The target is crossover junction endodeoxyribonuclease RusA: MSIITAVLELPWTKPPMSMNDRMHWAQKAKLTKRIRAEAGILACRNRLPTGLDHVTVALVYRPRDRRRRDTDNLMPVLKALCDGLVDHGLVTDDTPQWMTKHMPRLDEPHKGTGGAMWLEVTWEVPEAADERQRPAQPAPAATALDTKDHR

The starting nanobody, numbered sequentially along its chain, is: DVQLVESGGGLVHPGGSLRLSCAASGRTFSTYHMGWFRQAPGKDREFVAAILRDGINKYYADSVQGRFTISRDNDKNSVYLQMNSLKPEDTAVYYCAAEGGTVVILYPEFYDYWGRGTQVTVSS

Backbone model:
């Protein structure tokens, strides 16, 4: 059994919304749809697999400073991202049978940098793995052992 | 395009240390996620460590967590692997690899650029 992790860089330096936002409901719906679409686009463009039996998902936020932040406030972002992964077909649904959602994690700020956000997506494949569950790879340029491309 | 050259391999006794270096040339190094992989004789290439382009976010295989440290220096276009408390099972050819996308998958098939490798042998 092998564990595969994909790290999806998100285009935000801070959460695009939170549970505590006082935003009008229509604005929240629009933003939620945009977040969901972003995850689907990232998954599709990077050829993440489809039809996995189960995935584990963790949203990670590294803030720019050490001000107090509650990880519960990131749940709407995580939910929208997971819906986008389901839209891609990564798994059938976001219910616990198909997806384990970890509580969002806050990483330590790093001095001299802005904030960052990413999604960690993890799944298992059997040893001598079934190629149908492996992430896609670039066919023409990615020759791992071809010295001509590396030198 | 980026070209990668590993160095720092060698023979060491169990419990010893080595520091691997990977020098990059070509296009902008700072835009690549960097990784170290290894291949023991008769086995598939496996993930060892990765450092994202931000120089902060790092990942390690369970078998090396706490013993190996990955780092990068964008001014010198280099990535490093400090290997401490080496064991015979760490014996392998170690490869430096680069990936430029917004999704990095910690699996050998998803890195675009590779070095030729450097041999590490841990033997009594």

All structures and outcomes here are computed by a structural model, so they are plausible predictions that no measurement has verified.

## Step 1: V104I

As a result of V104I, predicted affinity decreases. Binder position 104, in CDR3, forms a backbone hydrogen bond with V7 on a target strand and rests against that residue. Isoleucine keeps both contacts, so they do not explain the decline, although the binder settles differently. The starting design remains the incumbent.

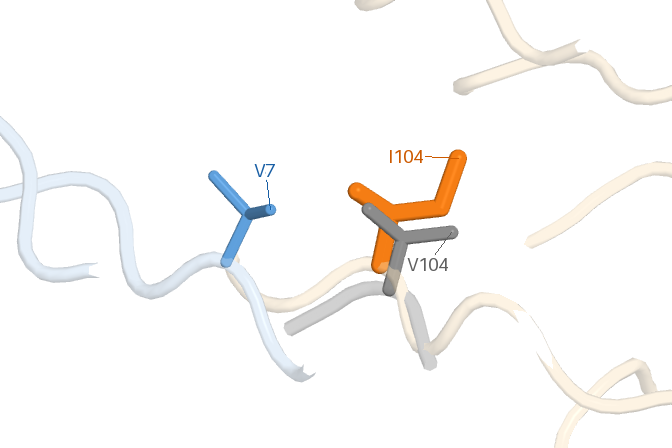
V104I beside target V7, with the old side chain in gray, the new one in orange and target residues in blue. Only one of the repeated predictions is pictured each time, with dashes for its possible hydrogen bonds; a bond that most other predictions lack is treated as absent in the text.

## Step 2: F110L

F110L — the model's call: much worse. Leucine touches target P135 just as the CDR3 phenylalanine does, but the binder moves, and its V104 loses side-chain contact with target V7. The cost may lie in that rearrangement more than at position 110 itself. F110 stays.

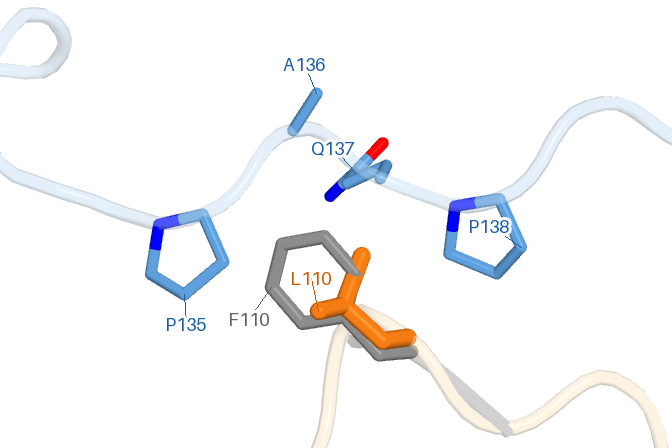
F110L with target P135, A136, Q137 and P138.

## Step 3: T102R

The predicted interaction between the target and the T102R variant benefits. In CDR3, threonine offers only a backbone hydrogen bond to target E9. Arginine keeps it, adds another hydrogen bond to the E9 backbone, and reaches a target helix, where it lies against L42 and forms a salt bridge with E38.

A long aliphatic stem with a positive tip plausibly suits this pairing of a hydrophobic and an acidic residue. The variant becomes the incumbent.

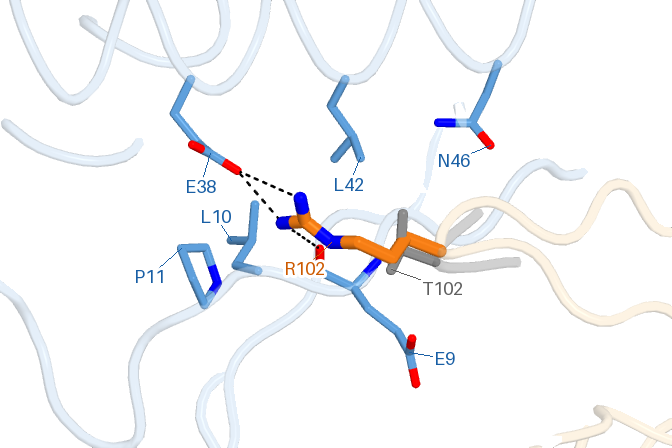
T102R with target E9, P11, E38 and L42.

## Step 4: V103R

V103R is likely a major setback. The CDR3 valine nestles among target L8, L42, N46 and L48, a mostly hydrophobic patch where strand meets helix. With arginine, the model cannot place the binder reliably, so there are no new contacts to interpret. The site probably needs a compact nonpolar group, and V103 is retained.

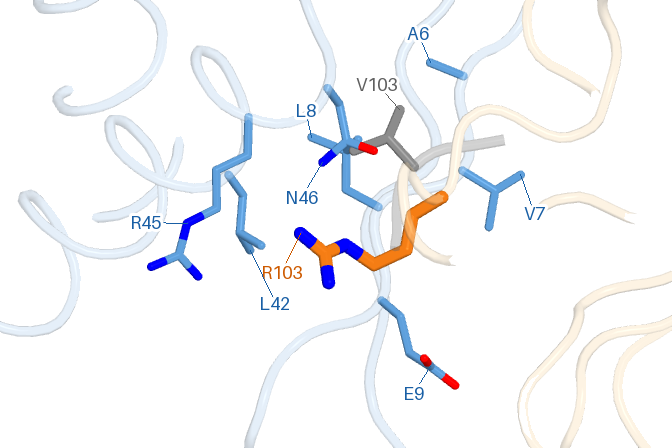
V103R with target L8, L42 and N46 among the surrounding residues.

## Step 5: Y107R

For the Y107R variant, the computed binding affinity improves. The CDR3 tyrosine touches target I4 and R134, and hydrogen-bonds to the latter. Arginine keeps only the I4 contact, and the binder repositions. No new contact at this position accounts for the gain, but the link to R134 appears dispensable. R107 joins the incumbent.

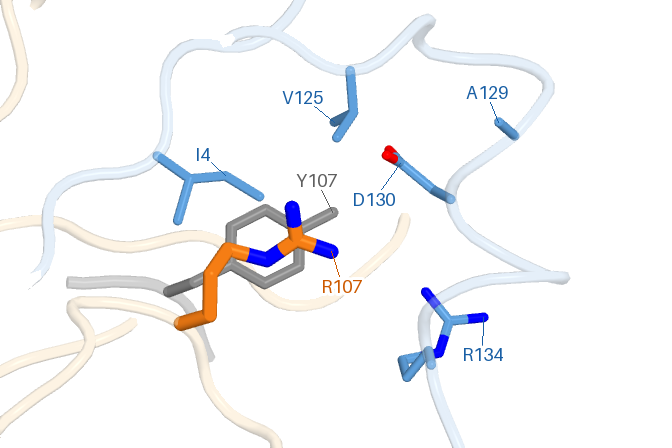
Y107R with target I4, D130 and R134.

## Step 6: E99K + L106F

Versus the incumbent, E99K + L106F is predicted to bind better. Both swaps are in CDR3. E99 has no lasting target contact, and lysine only grazes target N46. At 106, phenylalanine preserves leucine's backbone hydrogen bond and side-chain contact with target T5 while extending to V7. As the binder adjusts, its R102 also meets target P11.

Broader coverage of the strand may help, as may the change of charge, but the effects cannot be separated. Both swaps carry forward.

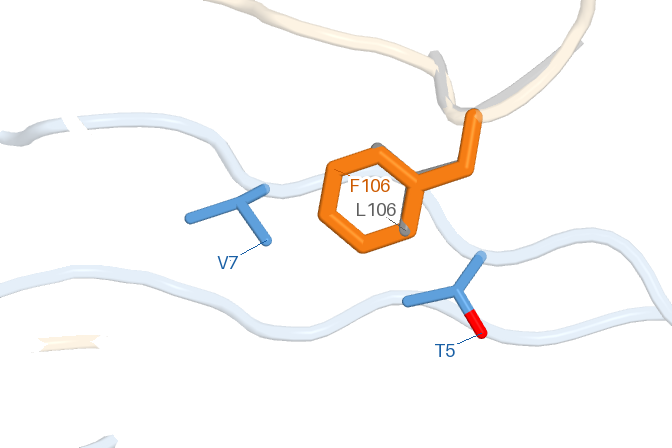
The L106F swap with target T5 and V7.

## Step 7: K99R

As a result of K99R, predicted affinity holds. Arginine turns lysine's glancing contact with target N46 into a hydrogen bond, with some movement of the binder. A new polar bond may do little more than replace bonds to water, which could explain the tie. The incumbent keeps K99.

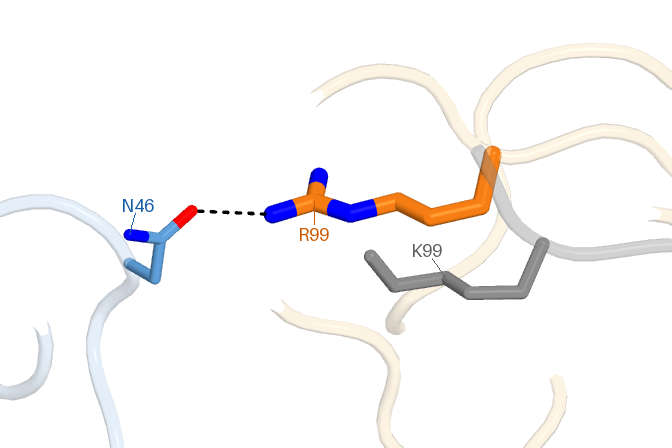
K99R beside target N46.

## Step 8: L52W + V104W

L52W + V104W — the model's call: much worse. In CDR2, L52 touches target V7, whereas tryptophan lies against target E9 and W118. In CDR3, W104 keeps the backbone bond to V7 and adds side-chain contact. In the altered pose, binder N57 hydrogen-bonds to target R62, and binder R102 gains side-chain contact with E9 but loses P11.

The bulky rings may crowd the interface despite the added contacts, though neither can be blamed individually. Both swaps are dropped.

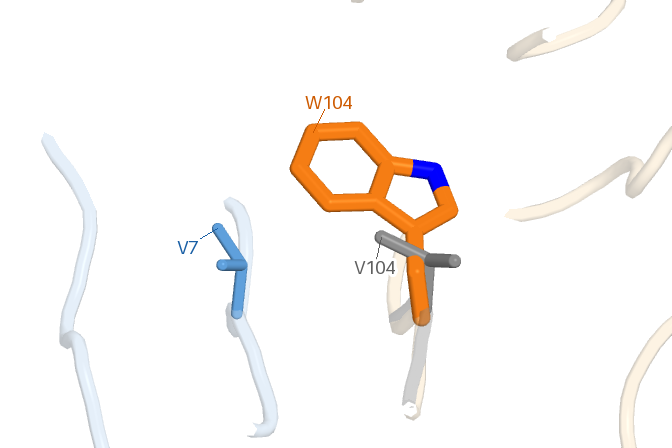
The V104W swap beside target V7.

## Step 9: F110Y

The modelled interaction between the target and the F110Y variant is essentially unaffected. In the incumbent, binder F110 now sits against target R47, in a loop. Tyrosine keeps that contact and hydrogen-bonds to the R47 backbone, with no evident payoff. F110 is kept.

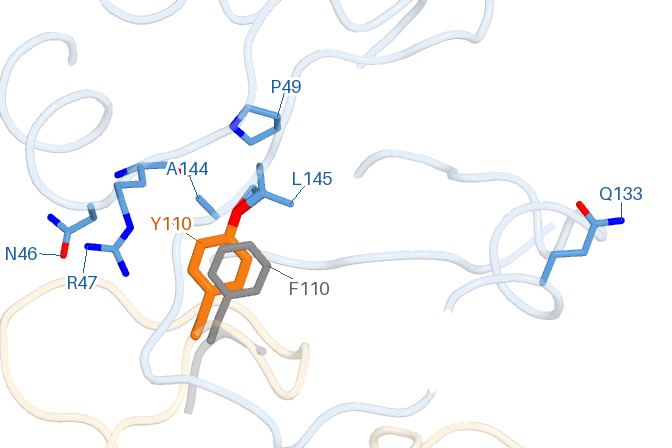
F110Y with target N46, R47 and P49 among its neighbors.

## Step 10: D54E

D54E is likely a wash. Either acid at this CDR2 position forms a salt bridge with target R62, although the pose changes with the longer glutamate. The charge pairing seems to tolerate both lengths, and the incumbent retains D54.

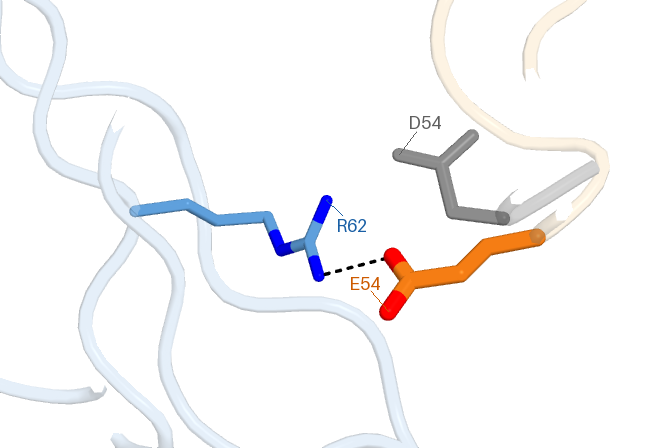
D54E beside target R62.

## Step 11: R53F

For the R53F variant, the computed binding affinity declines sharply. The CDR2 arginine forms a salt bridge with target E9. Phenylalanine still touches E9, from a changed pose, but offers its carboxylate neither a countercharge nor a hydrogen bond. Losing that partnership is the probable cause, and R53 stays.

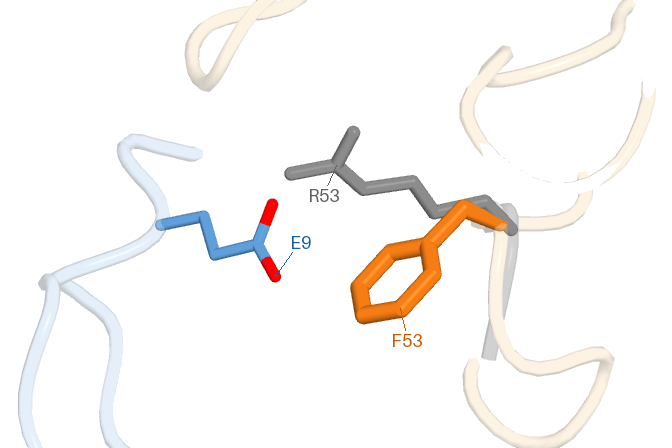
R53F beside target E9.

## Step 12: I56L

Versus the incumbent, I56L is expected to bind about equally well. Both isomers at this CDR2 position lean on target R62 and H110. Similar size and hydrophobicity seem to suffice, wherever the side chain branches. I56 remains.

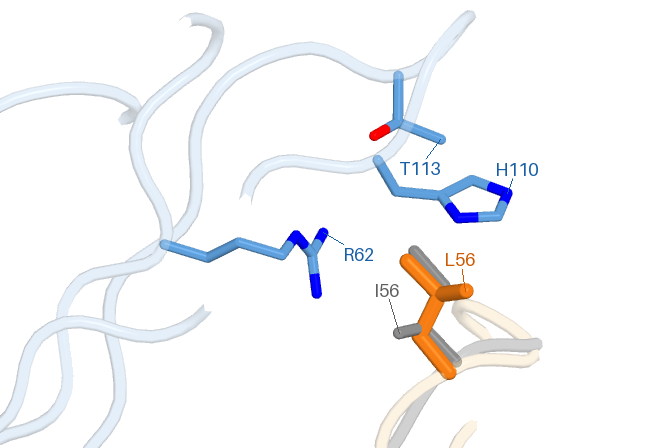
I56L with target R62, H110 and T113.

## Step 13: F110D

As a result of F110D, predicted affinity holds. Aspartate gives up the ring's contact with target R47 and finds no stable partner, while the binder moves and its R102 loses target P11.

Position 110 therefore seems to contribute little in this incumbent. The penalty in step 2 arose in a different sequence and pose, and does not establish a general need for a ring. The incumbent is unchanged.

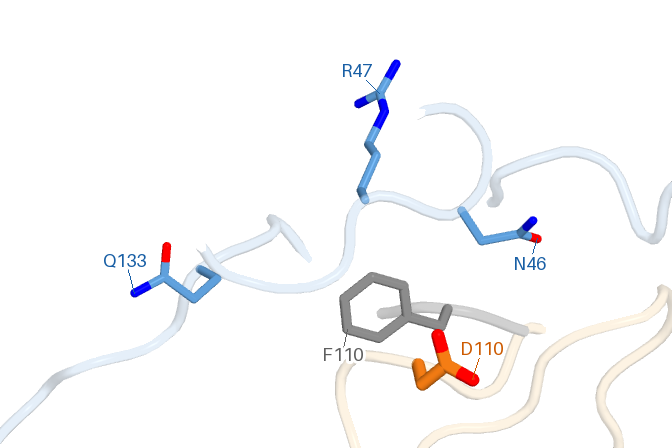
F110D with target N46, R47 and Q133.

## Step 14: V103P

V103P is likely a severe setback. Valine contacts target L8, L42 and N46, while the proline variant yields no trustworthy complex. Proline is compact and nonpolar, but it constrains the backbone, and the flanking binder residues 102 and 104 both make backbone bonds to the target strand. Together with step 4, this suggests that the position needs both a hydrophobic fit and strand-like geometry. V103 stays.

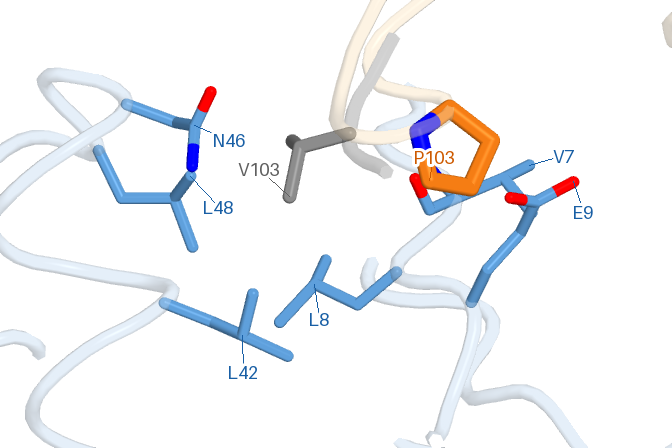
V103P laid onto the earlier design's pose, with target L8, L42 and N46.

## Step 15: R102I + E109S

The predicted interaction between the target and the R102I + E109S variant suffers greatly. Isoleucine keeps the backbone pairing with target E9 and the contact with L42, but loses the extra E9 hydrogen bond, the P11 contact and the E38 salt bridge. Nearby in CDR3, E109 only brushes target R47 and R134, whereas S109 bonds to R47 through its backbone. The binder shifts, and its V103 parts from target L42.

Step 3 makes the loss of arginine a plausible cause, but a role for E109S cannot be excluded. Neither swap is kept.

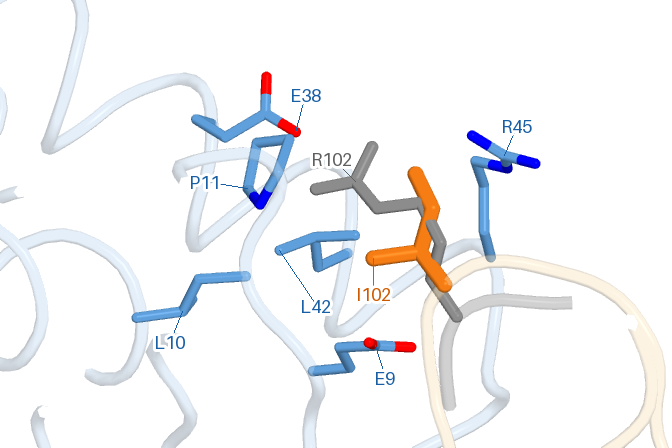
The R102I swap with target E9, P11, E38 and L42.

## The resulting design

The best design overall is the incumbent from step 6, carrying E99K + T102R + L106F + Y107R. It is predicted to bind far better than the starting nanobody, and its interface is modelled with confidence.

Its sequence is: DVQLVESGGGLVHPGGSLRLSCAASGRTFSTYHMGWFRQAPGKDREFVAAILRDGINKYYADSVQGRFTISRDNDKNSVYLQMNSLKPEDTAVYYCAAKGGRVVIFRPEFYDYWGRGTQVTVSS

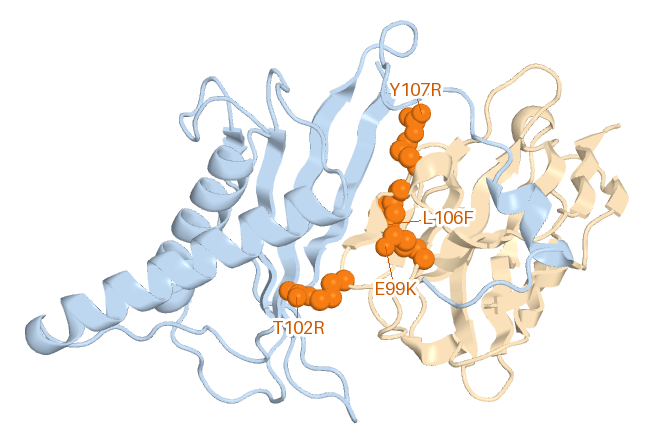
The whole final complex, with the target in pale blue, the binder in pale orange and side chains that differ from the start as orange spheres.

## What the predictions favor

The predictions favor a CDR3 that runs along the target strand, with the backbones of binder residues 102, 104 and 106 bonded to target E9, V7 and T5. Arginine suits 102, where it spans target L42 and reaches E38. Valine is preferred at 103, in the patch around target L8 and L42, and at 104. Binder I105 covers target A6 and L48, and arginine outperforms tyrosine at 107, beside target I4. Phenylalanine at 106 and lysine at 99 are supported only as a pair.

In CDR2, the model favors a positive residue at 53 facing target E9. Either acid serves at 54 against target R62, and isoleucine or leucine at 56. Binder N57 and Y59 contact target W118, with Y59 also reaching V7 and E120, but neither is varied.

The predictions argue against arginine or proline at 103, extra bulk at 104 (alone or with tryptophan at 52), phenylalanine at 53, and R102I combined with E109S. Position 110 tolerates tyrosine or aspartate in the final design, although leucine fares poorly in the starting one. Extra hydrogen bonds from 99 or 110 bring no predicted gain.